# Shaping a minibinder for endonuclease YncB

The target is endonuclease YncB, a thermonuclease family protein from Acetobacteraceae.

Target sequence: MGSAPRNPEWRADAPDVRVLDGDTLRLGERTLRLYGLDAPERGQQCVTPAGQTYDCGGAAAAALAQLVAERAVTCRLHGRDRFGRALGVCQAEGVELNASLVSAGWALADGSRQPALVPLEAAARARQNGLWAGGFTPPAHWRSGR

Starting binder: MFVQEYIKILGKNYAIVLDTERETATIAIPNEEGGFSFFTGKIDSPVYVEADGKKFRVDWSYDPETDKLTFELEEI

Predicted structure:
Amino acid sequence: MGSAPRNPEWRADAPDVRVLDGDTLRLGERTLRLYGLDAPERGQQCVTPAGQTYDCGGAAAAALAQLVAERAVTCRLHGRDRFGRALGVCQAEGVELNASLVSAGWALADGSRQPALVPLEAAARARQNGLWAGGFTPPAHWRSGR
Amino acid sequence: MFVQEYIKILGKNYAIVLDTERETATIAIPNEEGGFSFFTGKIDSPVYVEADGKKFRVDWSYDPETDKLTFELEEI
Repeated sequence: MGSAPRNPEWRADAPDVRVLDGDTLRLGERTLRLYGLDAPERGQQCVTPAGQTYDCGGAAAAALAQLVAERAVTCRLHGRDRFGRALGVCQAEGVELNASLVSAGWALADGSRQPALVPLEAAARARQNGLWAGGFTPPAHWRSGR
Repeated sequence: MFVQEYIKILGKNYAIVLDTERETATIAIPNEEGGFSFFTGKIDSPVYVEADGKKFRVDWSYDPETDKLTFELEEI
């Protein structure tokens, strides 16, 4: 009756969870990025269906905060990014944060890392959820153009 | 940086995120279509919010010394 090693898990109780960006959390003293997706950066602006600019970095962060909803957060780690920050797949007491954010249209799927998120992005795009309701520069593209 | 707090409207909590450099606050409210309605405003201006079919005025302030976002809620 053997078991395989599991990915490490990080957990923080609700008072110790902070949203740093639309795809980045602080869990106590530790920083974690949501694995397999990319959300608008802080300061990033997007375009509404009516052609007005809006703070989509703020909207993405607010969407993540609402999904967290003062719950404890548990993340299964998936390595580190190129800057050494932990990457993870997270849930807030049963709410899958990575999947929910993509489904709500507030993050783009990275299909090379998380193929399961690709259909969720396609559905969000078809329903014009979140970013898909208007215009936006993909977050990676926005970062390179700074 | 973002500072987050939660505002209670009719017994339900909704997230508020303040961008301290832009001095704007955004409230996310789940809508019936599976997404979020967003209400954004400058910290020194009230924001008018609809939740559960009722309208509210939200006044807020931010203390950069403590990173505390405070607010007052009034049904209109």

All structures here are computed rather than measured, as is every verdict on whether a substitution strengthens, weakens or preserves binding.

## The binder's first strand and its neighbours

Problem: The binder's Gln4 rests against target Arg18 and Val19, hydrogen bonding to the Val19 backbone. What does isoleucine in its place do?

Solution: Predicted affinity is lower. Ile4 keeps only the Val19 packing, and the lost hydrogen bond probably matters. The parent, meaning the best design so far, changes only when a step improves on it.

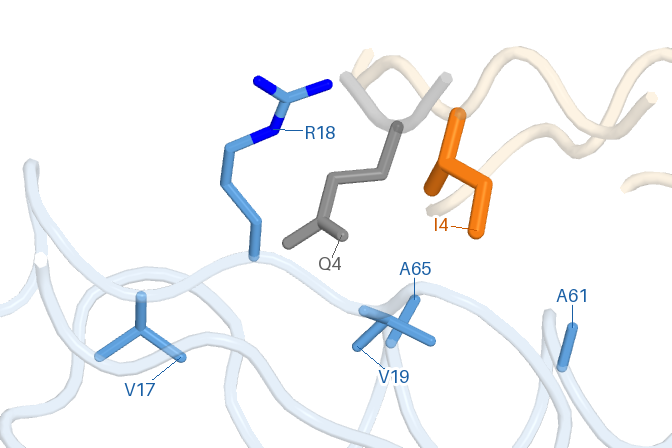
Isoleucine (orange) in place of Gln4 (gray), with target residues including Arg18 and Val19 (blue). Throughout, dashed lines are the polar contacts of just the one model drawn; only those that persist from model to model count as bonds in the text.

Problem: On the second strand, Asn13 hydrogen bonds to target Glu70 and, through its backbone, Gln66. How does arginine fare in its place?

Solution: The score is about level, so the parent stays. Arg13 keeps the backbone bond and forms a salt bridge with Glu70, perhaps worth no more than the hydrogen bond it replaces.

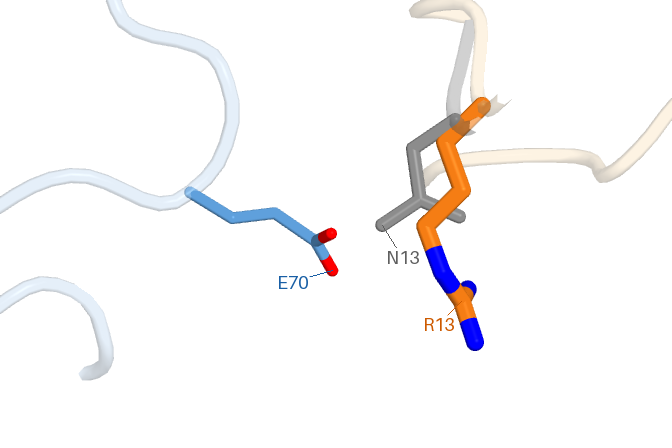
Arginine in place of Asn13, beside target Glu70.

Problem: The binder's Phe2 lies against target Asp21, Arg42, Gly58 and Ala61, while its loop residue Arg22 grazes the surface. What about arginine in place of Phe2 and histidine in place of Arg22?

Solution: The pair is far inferior by the score. His22 meets target Arg42 and Gly43. Arg2 pairs with Asp21 but sits near Arg42, so repulsion and lost aromatic packing may outweigh the salt bridge.

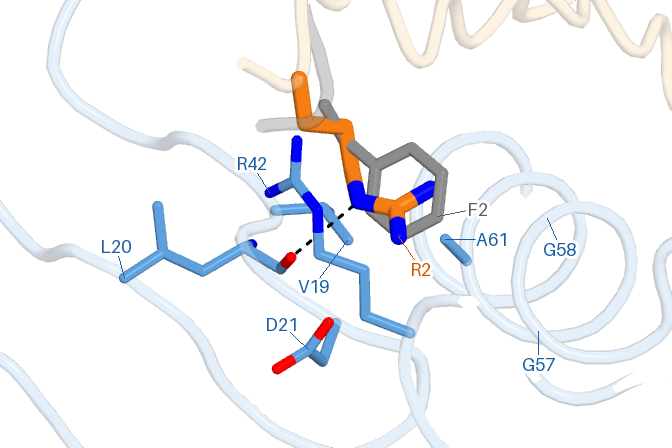
Arginine in place of Phe2, near target Asp21, Arg42 and Ala61.

Problem: On the third strand, Ala28 touches target Ala62. What follows from glutamine in place of Ala28, with tryptophan in place of Phe2 beside target Arg42?

Solution: Predicted affinity is much lower. The binder adopts a different pose, with Trp2 on target Ala63, Gln66, Leu67 and Ala104, and Gln28 on Gly58 and Ala62. Either larger side chain might be too big for the original fit.

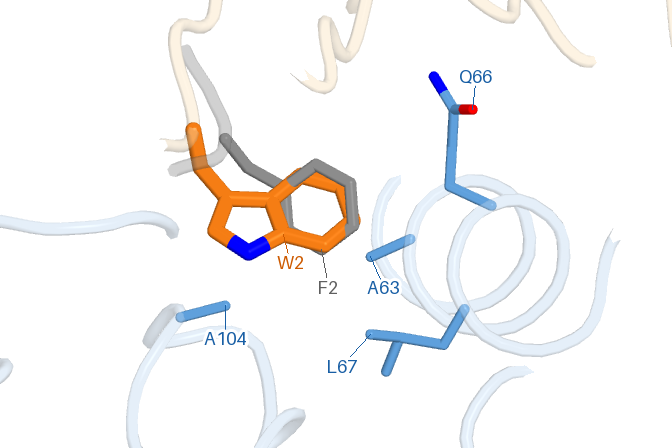
Tryptophan in place of Phe2, near target Ala63, Leu67 and Ala104, with the old binder overlaid on the new pose.

## Along the target helix

Problem: The binder's Ala15 contacts target Ala65 and Gln66, and its Ala28 faces Ala62 on the same helix. What happens with glutamine in place of Ala15 and phenylalanine in place of Ala28?

Solution: This design is far inferior by the score, and it cannot be placed reliably on the target. The alanines probably allow a close approach that added bulk obstructs.

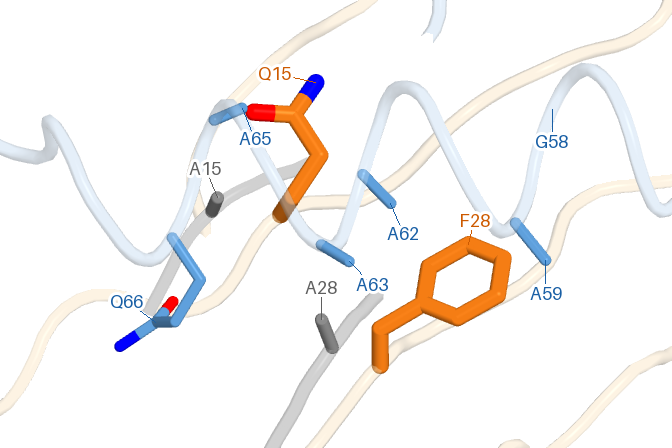
Glutamine in place of Ala15 and phenylalanine in place of Ala28, with target Ala62, Ala65 and Gln66.

Problem: The binder's Tyr6 covers target Ala65, Ala69 and Glu70 and bonds to the Ala65 backbone, while Tyr14 skims target Gln66. What does arginine in place of each tyrosine do?

Solution: Predicted affinity is lower. Arg6 bonds to the backbone of target Ala14 and forms a salt bridge with Glu70, while Arg14 stays peripheral. Losing the ring's packing on the helix is a plausible cost.

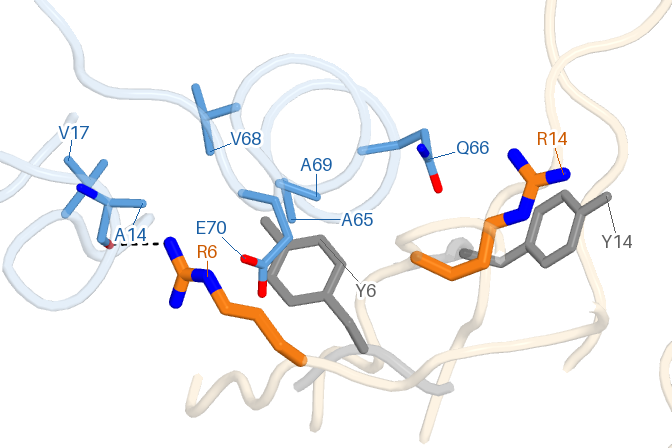
Arginine in place of Tyr6 and Tyr14, near target Ala65, Gln66, Ala69 and Glu70.

Problem: What about serine alone in place of Tyr14, which only brushes target Gln66?

Solution: It is superior by the score and becomes the parent. Ser14 also hardly meets the target. The binder's Tyr6 gains a hydrogen bond to the target Ala69 backbone, while its Asn13 and Ala15 lose bonds, so the contacts offer no clear explanation.

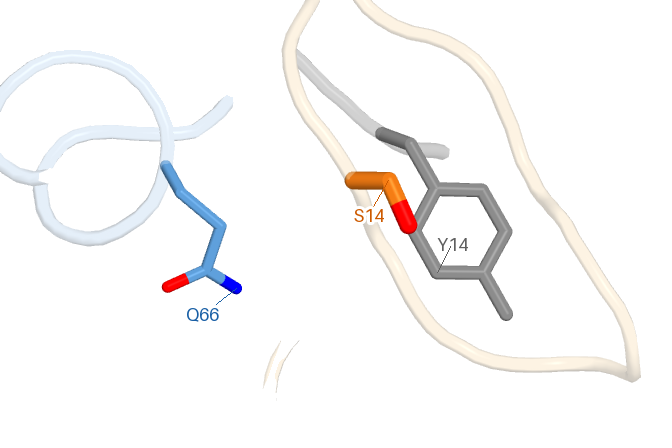
Serine in place of Tyr14, beside target Gln66.

Problem: The binder's Phe2 now also touches target Leu20 and makes a backbone bond to Arg18, while its Thr26 meets Gly58 and Ala62. How do tyrosine in place of Phe2 and asparagine in place of Thr26 fare?

Solution: Together they give lower predicted affinity. Tyr2 bonds to the target Gly57 backbone, and Asn26 sits on target Gly58 and Ala59. Hydrogen bonds lost along the binder's first strand may contribute, but neither substitution is isolated.

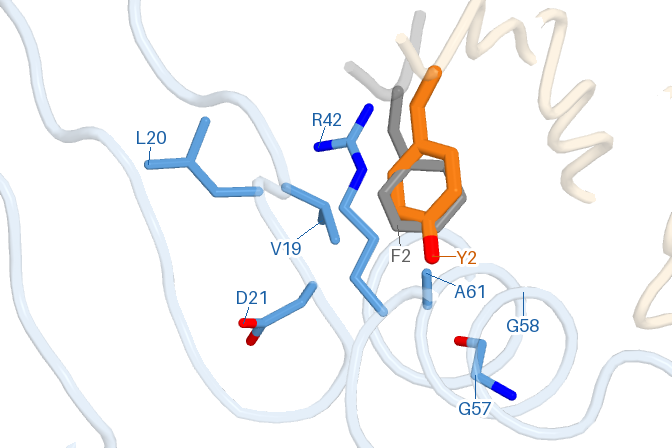
Tyrosine in place of Phe2, near target Leu20, Arg42 and Gly57.

## The third and fourth strands

Problem: The binder's Phe36 lies on target Ala63, Gln66, Leu67 and Ala104. What if isoleucine in place of Phe36 accompanies asparagine in place of Thr26, over target Gly58 and Ala62?

Solution: Predicted affinity is higher, and both substitutions carry forward. Asn26 again meets Gly58 and Ala59, while Ile36 releases Gln66 but keeps the nonpolar partners. Since Asn26 also appears in the previous step, isoleucine may suit this hydrophobic patch, though it is untested alone.

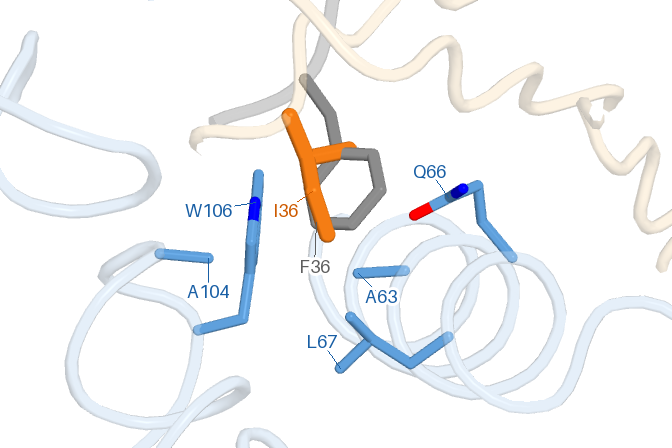
Isoleucine in place of Phe36, near target Ala63, Leu67 and Ala104.

Problem: The binder's Met1 grazes target Arg42, and its Asn26 covers Gly58 and Ala59. What comes of tryptophan in place of Met1 and serine in place of Asn26?

Solution: The result is far inferior by the score. Neither newcomer makes much contact, and the binder's Gln4 loses its packing on target Arg18 and Val19. Serine may be too short to rest on the helix, though tryptophan could share the blame.

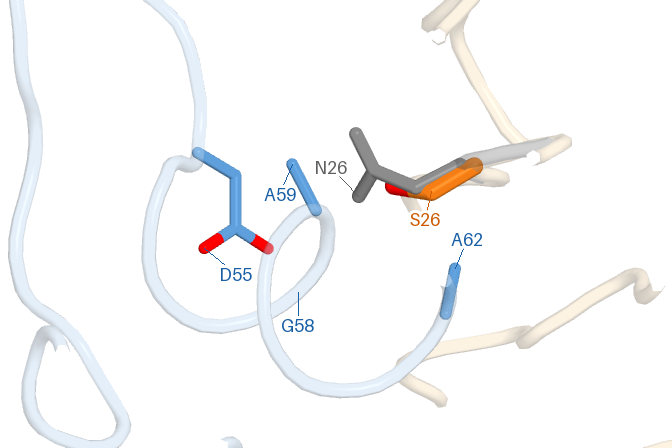
Serine in place of Asn26, near target Gly58 and Ala59.

Problem: On the fourth strand, Thr40 touches target Tyr54. What does tryptophan do in its place?

Solution: Predicted affinity is lower. Trp40 reaches target Thr48 as well as Tyr54, but the binder's Phe38 loses its own Tyr54 contact. The large ring seems to compete with its neighbour.

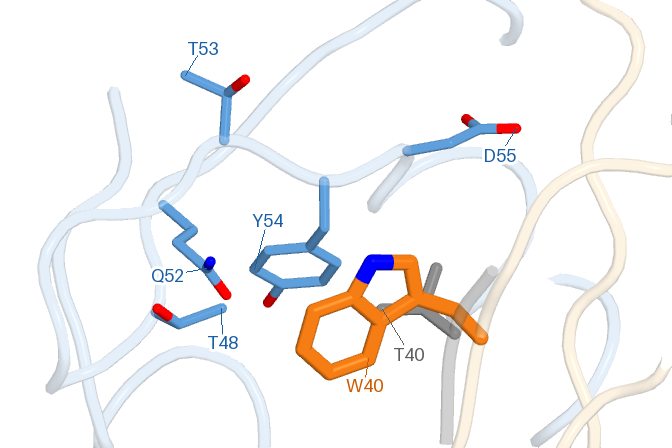
Tryptophan in place of Thr40, near target Thr48 and Tyr54.

Problem: The binder's Thr24 presses against and hydrogen bonds to target Asp55, and its Pro30 leans on Gln66. What about asparagine in place of both Thr24 and Pro30?

Solution: By the score, this is far inferior. Each asparagine hydrogen bonds to the old partner but gives up the packing. That loss, or the removal of proline's backbone rigidity, may be responsible.

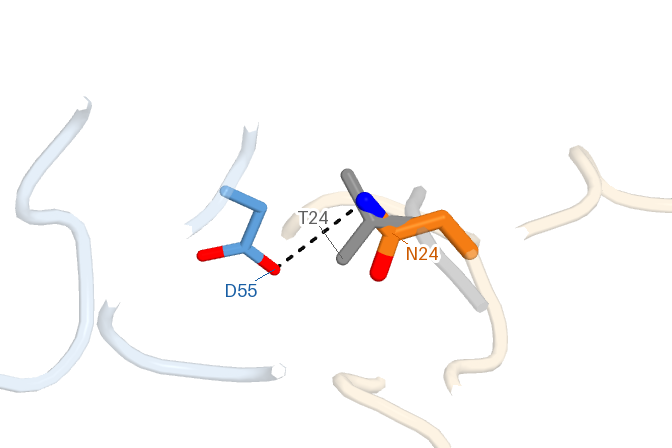
Asparagine in place of Thr24, beside target Asp55.

## The edges of the interface

Problem: The binder's Gln4 still meets target Arg18 and Val19, and its Asn26 meets Gly58 and Ala59. What follows from phenylalanine in place of Gln4 and threonine in place of Asn26?

Solution: Predicted affinity is much lower, and no dependable pose emerges. Earlier parents accommodate Thr26, so suspicion falls on Phe4, whose ring cannot hydrogen bond to the Val19 backbone.

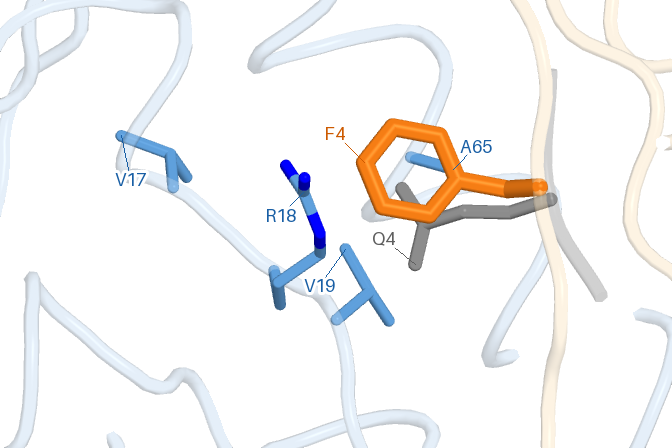
Phenylalanine in place of Gln4, with target Arg18 and Val19.

Problem: The binder's Tyr6 spans target Ala65, Ala69 and Glu70, and its Thr40 touches Tyr54. How do methionine in place of Tyr6 and tyrosine in place of Thr40 fare?

Solution: They are far inferior by the score. Met6 loses Ala65, while Tyr40 adds target Asp55. Earlier steps suggest that both removing the ring at position 6 and adding one at 40 could hurt.

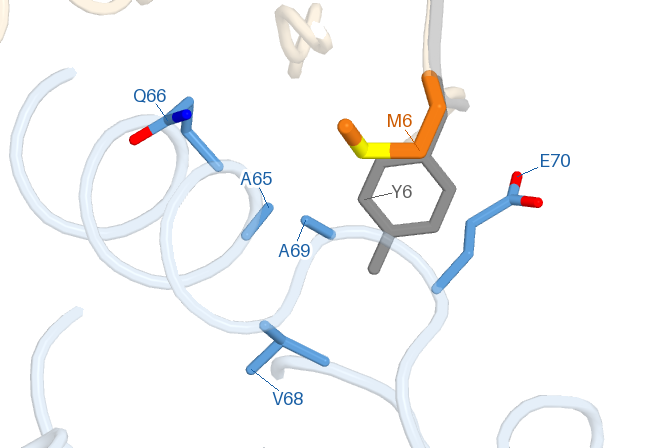
Methionine in place of Tyr6, near target Ala65, Ala69 and Glu70.

Problem: The binder's Asn13 touches target Ala69 and makes a backbone bond to Gln66, which Ser14 skims. What about methionine in place of Asn13 and leucine in place of Ser14?

Solution: The pair has lower predicted affinity. Met13 preserves those contacts, while Leu14 finds no lasting partner. The added hydrophobic surface probably stays exposed, to little benefit.

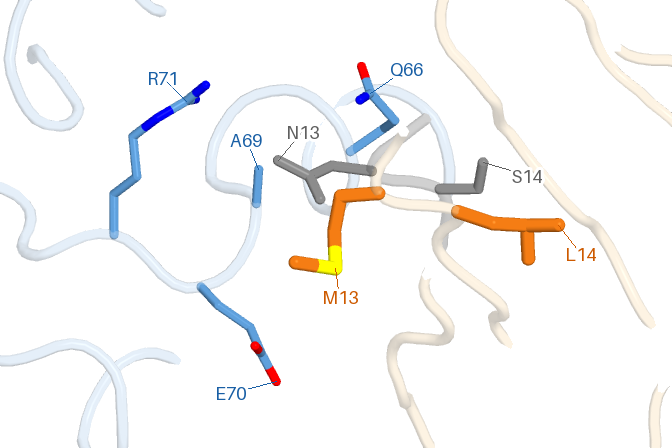
Methionine in place of Asn13 and leucine in place of Ser14, near target Gln66 and Ala69.

## Across the face of the sheet

Problem: The binder's Ala28 now rests on target Ala62 and Gln66. What does phenylalanine in its place do alone?

Solution: It is far inferior by the score. The pose shifts, putting Phe28 on target Gly58, Ala59 and Ala62 and pulling the binder's Phe2 off Leu20, Asp21 and Gly58. There appears to be no room for a ring.

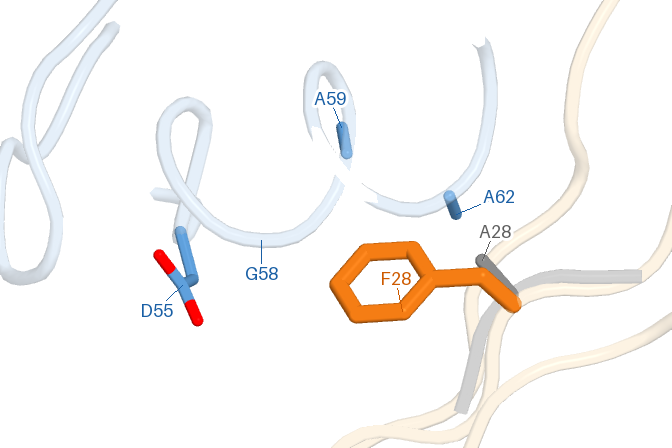
Phenylalanine in place of Ala28, near target Gly58, Ala59 and Ala62, with the old binder overlaid on the new pose.

Problem: And lysine in place of Ala15, which sits against target Ala65 and Gln66?

Solution: Predicted affinity is much lower, and the binder's placement becomes uncertain. As with glutamine here, a long polar side chain probably cannot fit between sheet and helix.

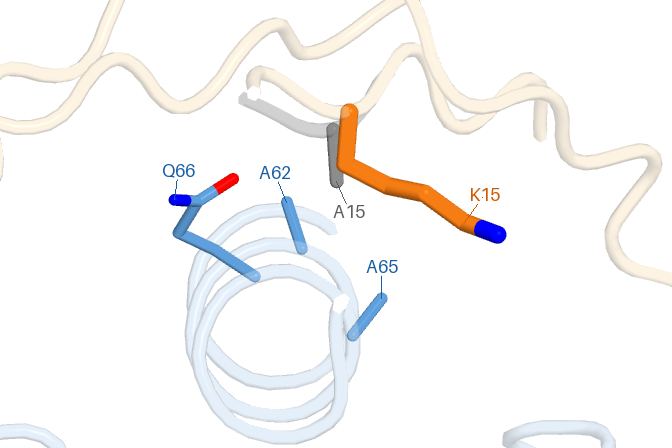
Lysine in place of Ala15, with target Ala62, Ala65 and Gln66.

Problem: What happens with histidine in place of Gln4, beside target Arg18 and Val19, plus threonine in place of Asn26, over target Gly58 and Ala59?

Solution: Predicted affinity is essentially unchanged, and the parent stays. Thr26 meets target Ala59 and Ala62, while His4 keeps glutamine's packing and its bond to the Val19 backbone. The contrast with isoleucine and phenylalanine suggests that position 4 needs to hydrogen bond.

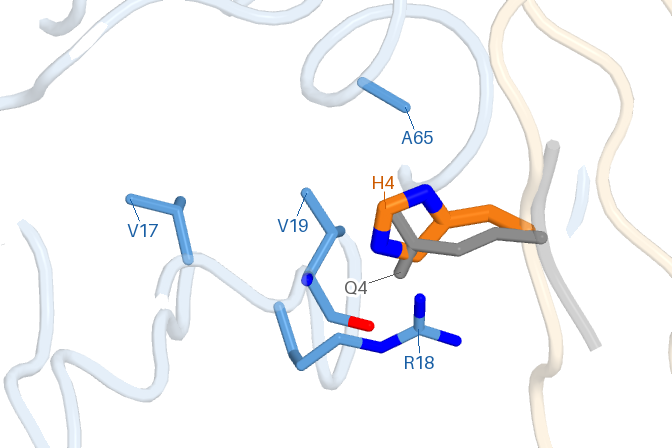
Histidine in place of Gln4, near target Arg18 and Val19.

Problem: The binder's Phe2 contacts target Leu20, Asp21, Arg42, Gly58 and Ala61, and its Phe38 contacts Tyr54 and Trp106. What about tyrosine in place of Phe2 and isoleucine in place of Phe38?

Solution: The pair is superior by the score and is kept. Tyr2 leaves Asp21 but bonds to the target Gly57 backbone, and Ile38 settles on target Ala59, Ala63 and Trp106. Tyr2 makes that same bond in an earlier, inferior design, so the gain may come from Ile38 or the combination.

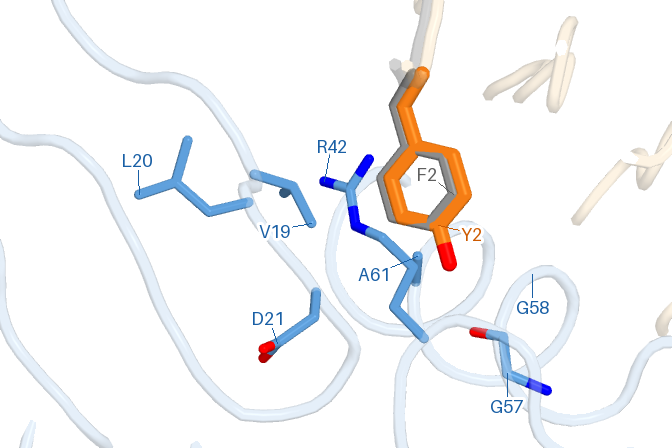
Tyrosine in place of Phe2, near target Arg42, Gly57 and Ala61.

## The whole interface

That last step gives the best design, with predicted affinity far higher than the start. It carries Tyr2, Ser14, Asn26, Ile36 and Ile38.

Final binder: MYVQEYIKILGKNSAIVLDTERETANIAIPNEEGGISIFTGKIDSPVYVEADGKKFRVDWSYDPETDKLTFELEEI

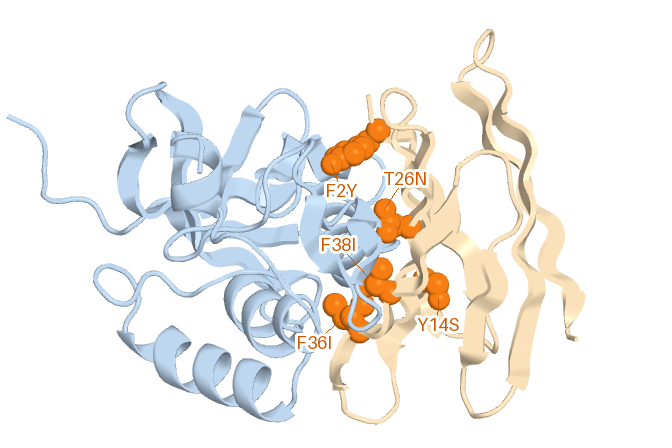
The final complex, with the target pale blue, the binder pale orange and side chains that differ from the start as orange spheres.

The predictions favor a sheet lying close against the target's alanine-rich helix, with the binder's compact Ala15, Val17 and Ala28 at the centre. On the first strand, they favor phenylalanine or tyrosine at position 2, glutamine or histidine at 4 to bond with the target Val19 backbone, and tyrosine at 6. Isoleucines at 36 and 38 appear to suit the nonpolar patch around target Ala63, Leu67 and Trp106. The binder's Thr24, Pro30 and asparagine or threonine at 26 add packing, and serine is preferred at the peripheral position 14.

The predictions disfavor bulk at binder positions 15 and 28, large rings at 40 and nonpolar side chains at 4. Paired substitutions also caution against placing positive charge beside target Arg42, or trading close packing for a new polar contact.